# An antibody Fv at an aromatic surface of Q9YH85

The surface that this antibody covers on its target, the protein with UniProt accession Q9YH85, is built from strands and the loops that join them. Phenylalanines cluster around one turn, a neighboring loop presents a lysine and a tyrosine, and the strands add both greasy and charged side chains.

Target sequence: ASCIVSGYGHYLTFDGFSFDFQSSCALVLCTTIHGACERSDTFPTFTVTVTAKNEDRDTSLACVVKQVEVEVFNYYIVIHRAYKYTVMINNERLYLPLKLGQGKVNIFAFGFHIVVETDFGLKVVYDWKTFLSVTIPRSFQNLTYGLCGRYNGNPDDDLVAAGGTPRFGVTDFVQSWAKRDTFCR

Starting Fv: VH: QVQLVQSGAEVKKPGSSVKVSCKASGYTFSSSFMSWVRQAPGQGLEWIGGIAPEIGYANYNAKFQGRVTITVDKSTTTAYMELSSLRSEDTAVYFCAREPSRLYVLGMDVWGQGTTVTVSS VL: DIQMTQSPSSLSASVGDRVTITCKASQSIDSYLAWYQQKPGKAPKFLIYAASSLQSGVPDRFSGSGSGTDFTLTISSLQPEDFATYFCQQLYDNPYTFGQGTKLEIK

Numbering runs sequentially along each chain shown and follows no antibody scheme. All structures and outcomes here are computed predictions, untested by experiment.

At the start, target F110 lies against heavy-chain F33, A52, E54, I55 and S101. Target F112 sits among heavy-chain F33, W47 and N59 and light-chain N94 and Y96, while the light chain also covers target K84 and Y85. Each variant is made from, and compared with, the incumbent, the best design so far.

## Heavy-chain A58S and light-chain Y96L

Heavy-chain A58, in CDR-H2, has no lasting contact with the target, whereas light-chain Y96, in CDR-L3, rests on target F112. With serine and leucine in their places, the model finds binding far less likely, and the starting design remains the incumbent. No reliable complex emerges. Loss of ring-to-ring packing is a plausible cause, though the two changes cannot be separated.

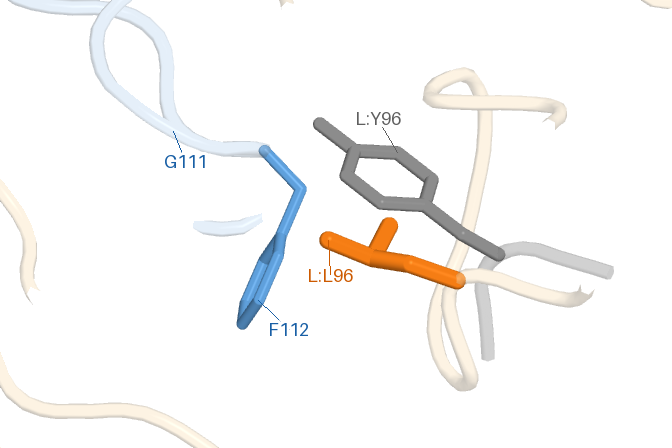
Light-chain Y96L beside target G111 and F112, with the old side chain gray, the new one orange and target residues blue. Dashes in these pictures mark polar contacts in a single prediction; only those that persist from model to model count as bonds in the text.

## Heavy-chain A58N/R102Y

Heavy-chain A58 becomes asparagine, and tyrosine replaces CDR-H3 R102, which lies against target F108 and forms a salt bridge with target E117. This variant is far less likely to bind, by the model, and is dropped. Its placement is uncertain, but tyrosine lacks the positive charge that complements the glutamate, which may explain the loss.

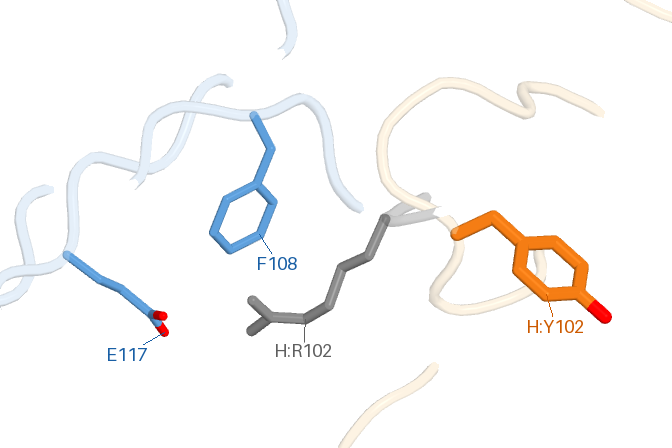
Heavy-chain R102Y with target F108 and E117.

## Heavy-chain S32Y/A58T

Heavy-chain S32, in CDR-H1, only grazes target F110. It becomes tyrosine, while heavy-chain A58 becomes threonine. The model judges this pair more likely to bind, making it the incumbent. The tyrosine still only grazes that ring and the threonine finds no steady partner, so the contacts do not explain the gain.

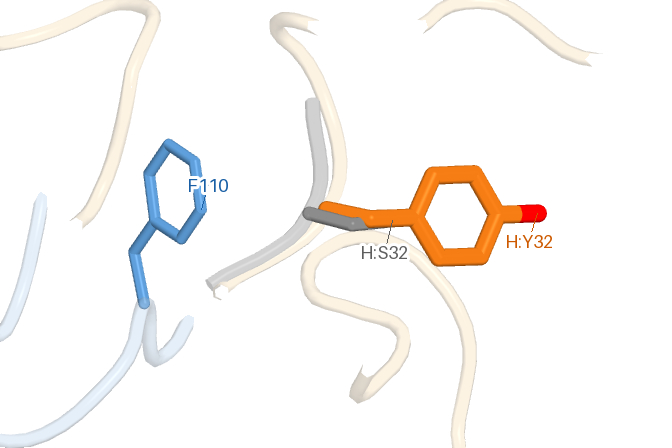
Heavy-chain S32Y near target F110.

## Heavy-chain Y32S and light-chain Y96H

Heavy-chain Y32, at the fringe of target F110, returns to serine, and histidine replaces light-chain Y96 against target F112. Predicted binding becomes far less likely, and neither change is kept. The new contacts cannot be trusted. A smaller, more polar ring may suit the phenylalanine poorly, although the reversion could contribute.

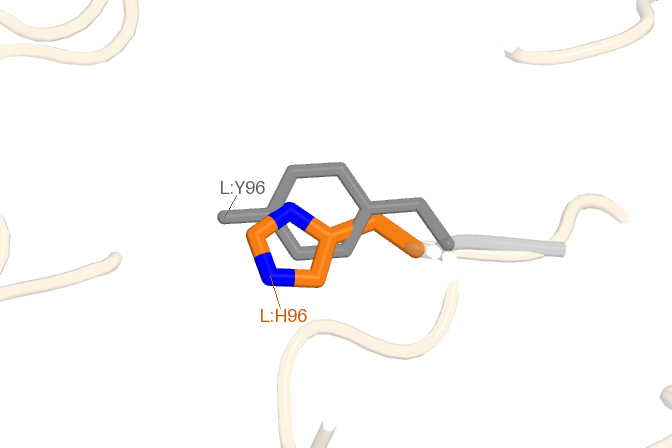
Light-chain Y96H, with the incumbent superimposed on the variant's pose.

## Heavy-chain A52F/N59D and light-chain Y92A

In CDR-H2, heavy-chain A52 touches target F110 and heavy-chain N59 touches target F112. Light-chain Y92 leans on target Y85 and makes backbone hydrogen bonds to target K84 and Y85. Changing all three leaves the Fv far less likely to bind, by the model, so the incumbent stands. Without a dependable structure, crowding by phenylalanine, a charge beside an aromatic ring and lost tyrosine packing all remain possible causes.

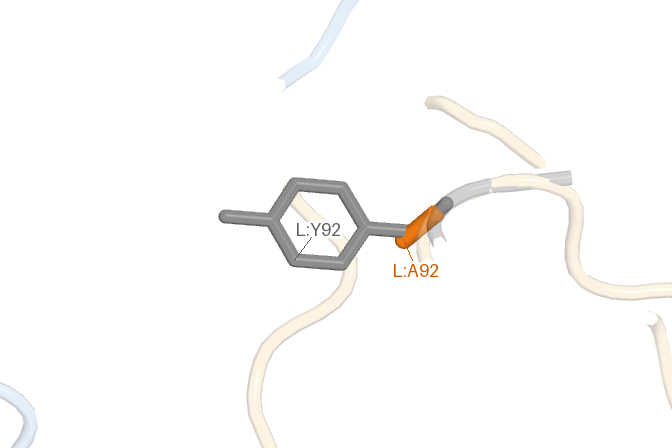
Light-chain Y92A, with the incumbent overlaid on the variant's pose.

## Heavy-chain A52Y and light-chain D30Y

Tyrosine replaces both heavy-chain A52, against target F110, and light-chain D30, a CDR-L1 residue with no regular target contact. The model rates binding far less likely, and the variant is set aside. It has no settled orientation. Together with the preceding variant, this hints that an aromatic ring is too large for heavy-chain position 52, though neither tests that alone.

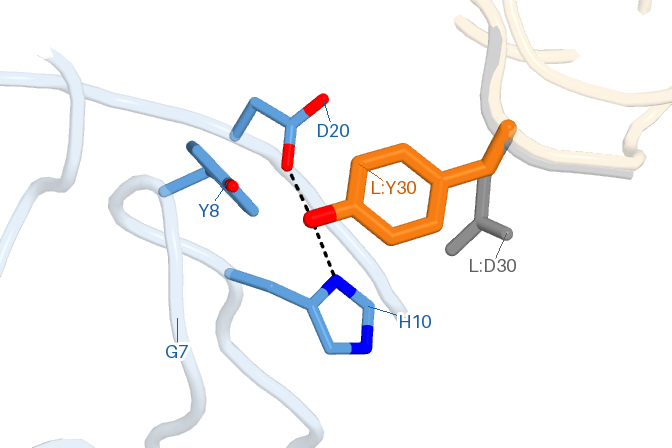
Light-chain D30Y with target G7, Y8, H10 and D20, the incumbent overlaid on the variant's pose.

## Heavy-chain P53I and light-chain L91F/N94I

Heavy-chain P53, in CDR-H2, contacts target F110. In CDR-L3, light-chain L91 brushes target Y85 and light-chain N94 meets target F112. The triple variant is far less likely to bind in the prediction and is not retained. No clear pose is available, but removing proline may loosen one loop while the larger hydrophobic residues crowd the other.

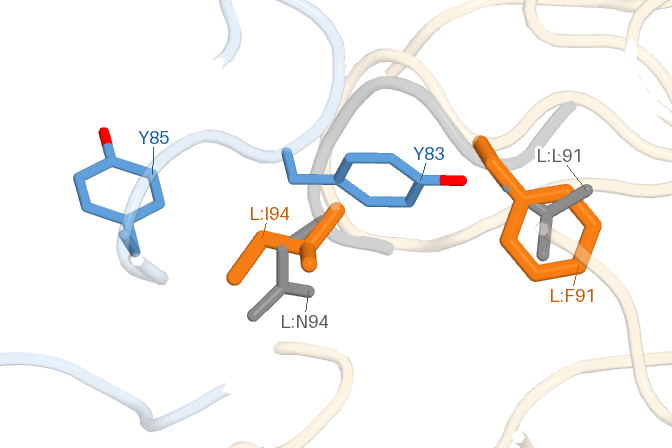
Light-chain L91F/N94I with target Y83 and Y85, the incumbent superimposed on the variant's pose.

## Heavy-chain A52I/I55L/V105P

Heavy-chain A52 touches target F110, and its CDR-H2 neighbor I55 spans target F110, H113 and V125. Heavy-chain V105, in CDR-H3, has no consistent contact. With all three changed, binding is more likely, by the model, and this variant becomes the incumbent.

Heavy-chain I52 now reaches target F110 and H113, heavy-chain L55 keeps only target V125, and heavy-chain P105 rests on target Y85. Heavy-chain R102 and L103 also gain main-chain hydrogen bonds with the backbone of target A109. Contact with target P97 passes from heavy-chain Y104 to L103, and heavy-chain Y57 leaves target H113. Isoleucine may fill space without a ring's bulk, and proline may shape CDR-H3 for backbone pairing, but the credit belongs to the set.

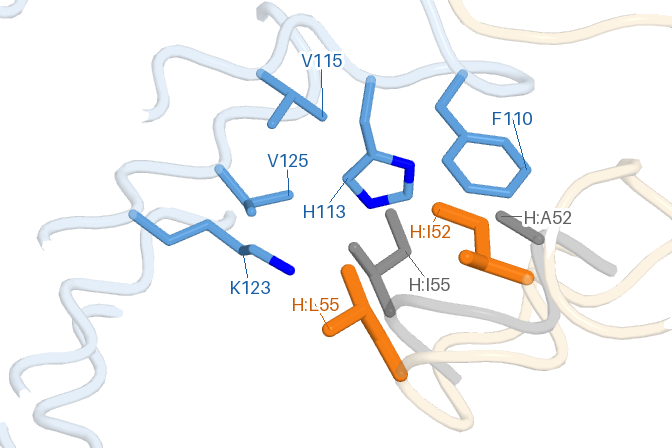
Heavy-chain A52I/I55L with target F110, H113, V115, K123 and V125.

## Heavy-chain S101M

Methionine replaces heavy-chain S101, a CDR-H3 residue lying against target F110. This change alone makes binding far less likely in the model, so serine stays. The complex is poorly defined, and the likeliest inference is that a long side chain cannot fit where the loop approaches the target strand.

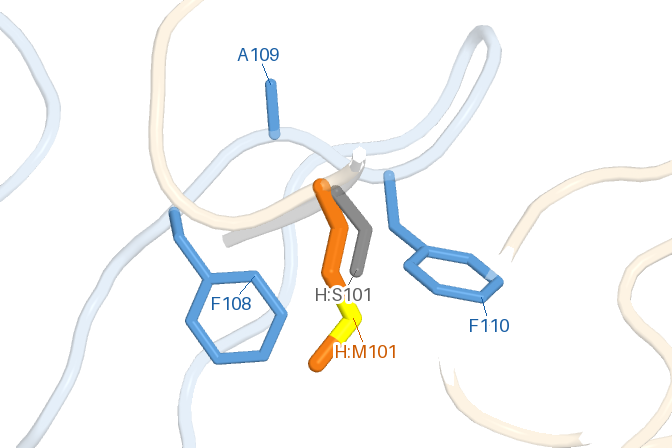
Heavy-chain S101M with target F108, A109 and F110.

## Heavy-chain P105V and light-chain Y96F

Heavy-chain P105, on target Y85, reverts to valine, while light-chain Y96, on target F112, loses its hydroxyl. By the model, the result is far less likely to bind, and the incumbent holds. No trustworthy contacts can be read. Since phenylalanine preserves the ring, the loss points to the proline, the hydroxyl or both.

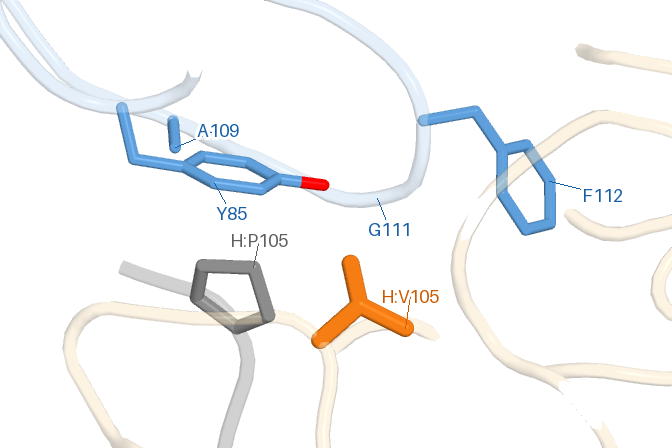
Heavy-chain P105V with target Y85, A109, G111 and F112.

## Heavy-chain S101G

Heavy-chain S101, against target F110, gives up its side chain altogether. The model finds this variant more likely to bind, and it takes over as incumbent.

The glycine only skims target A109 and F110. Heavy-chain R102, however, now lies on target F110, and heavy-chain N59 hydrogen-bonds to target H113 and the backbone of target F112. Heavy-chain F33 and L103 lose their packing on target F112 and P97 respectively, and light-chain Y92 loses its bond to target K84. Glycine's small size or backbone freedom probably lets its neighbors settle, which also fits the methionine result.

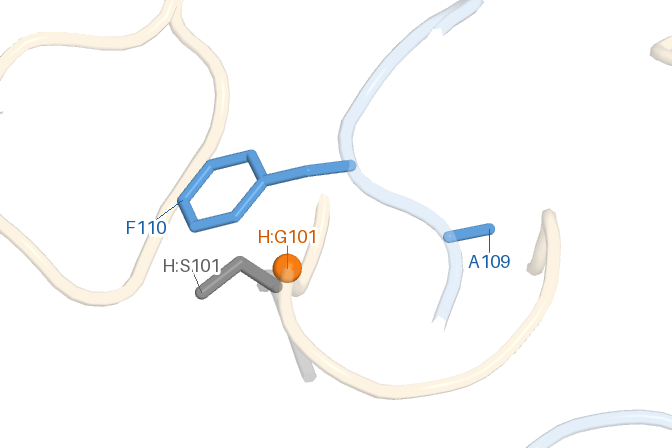
Heavy-chain S101G with target A109 and F110.

## Heavy-chain Y57W

Heavy-chain Y57, in CDR-H2, covers target V125 and F131 and hydrogen-bonds to target S133. With tryptophan there, modelled binding is far less likely, so tyrosine is retained.

The indole keeps the packing and adds target H113, but loses the bond to target S133. Heavy-chain F33, I52 and L103 gain packing, while hydrogen bonds disappear between heavy-chain N59 and target F112 and H113, and between heavy-chain R102 and target A109. The larger ring seems to disturb polar pairings that extra packing cannot replace.

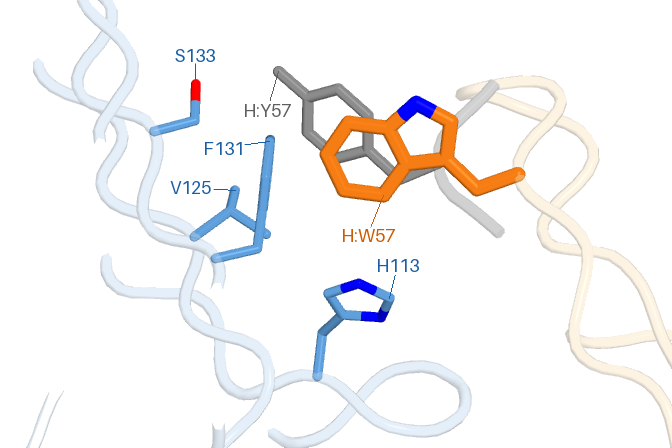
Heavy-chain Y57W with target H113, V125, F131 and S133.

## Heavy-chain P105M and light-chain N94L

Methionine replaces heavy-chain P105 at target Y85, and leucine replaces light-chain N94 at target F112. The pair is far less likely to bind, by the model, and is discarded. Its position on the target is unresolved. Lost loop rigidity or the missing amide could be responsible.

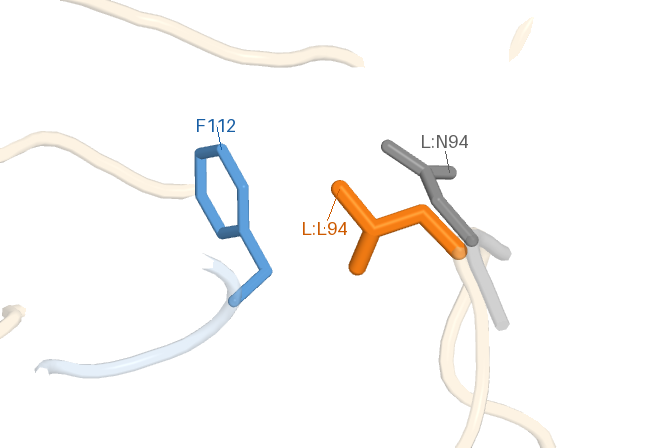
Light-chain N94L beside target F112.

## Heavy-chain S30W/L103I

Heavy-chain S30, in CDR-H1, scarcely reaches target F110, and heavy-chain L103, in CDR-H3, pairs its backbone with that of target A109. With tryptophan and isoleucine, the model finds binding about as likely as before, leaving the incumbent in place. The tryptophan remains peripheral, while the isoleucine keeps the backbone bond and adds contact with target P97. A main-chain interaction plausibly tolerates such a similar side chain.

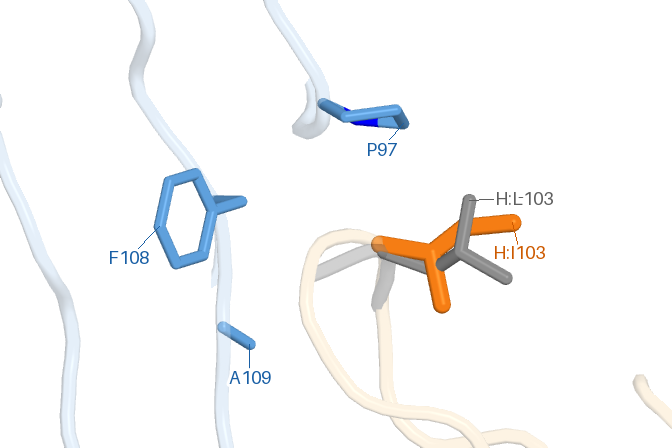
Heavy-chain L103I with target P97, F108 and A109.

## The resulting Fv

The best design is the S101G variant, which carries heavy-chain S32Y/A52I/I55L/A58T/S101G/V105P and an unchanged light chain. By the model, it is far more likely to bind than the start, and its interface is predicted with confidence.

Final Fv: VH: QVQLVQSGAEVKKPGSSVKVSCKASGYTFSSYFMSWVRQAPGQGLEWIGGIIPELGYTNYNAKFQGRVTITVDKSTTTAYMELSSLRSEDTAVYFCAREPGRLYPLGMDVWGQGTTVTVSS VL: DIQMTQSPSSLSASVGDRVTITCKASQSIDSYLAWYQQKPGKAPKFLIYAASSLQSGVPDRFSGSGSGTDFTLTISSLQPEDFATYFCQQLYDNPYTFGQGTKLEIK

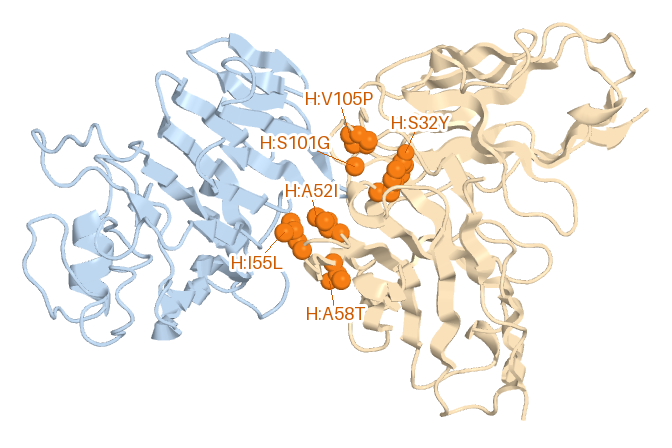
The whole final complex, with the target pale blue, the binder pale orange and side chains that differ from the start as orange spheres.

## What this surface asks of a binder

The predictions favor close packing around target F110, F112 and Y85. Heavy-chain F33, I52 and R102 meet the first ring, heavy-chain W47 and N59 with light-chain N94 and Y96 surround the second, and heavy-chain P105 with light-chain Y32 and Y92 covers the third.

They also favor specific polar partners: salt bridges from heavy-chain R102 to target E117 and from light-chain D93 to target K84, an amide at heavy-chain 59, and CDR-H3 backbone pairing with target A109. The clearest preferences, each tested alone, are glycine at heavy-chain 101 and tyrosine over tryptophan at heavy-chain 57.

A long side chain at heavy-chain 101 is disfavored. On the weaker evidence of combined changes, so are aromatic rings at heavy-chain 52 and replacements of heavy-chain R102 or P105 and of light-chain N94 or Y96. Added hydrophobic bulk appears useful here only where it leaves the hydrogen bonds intact.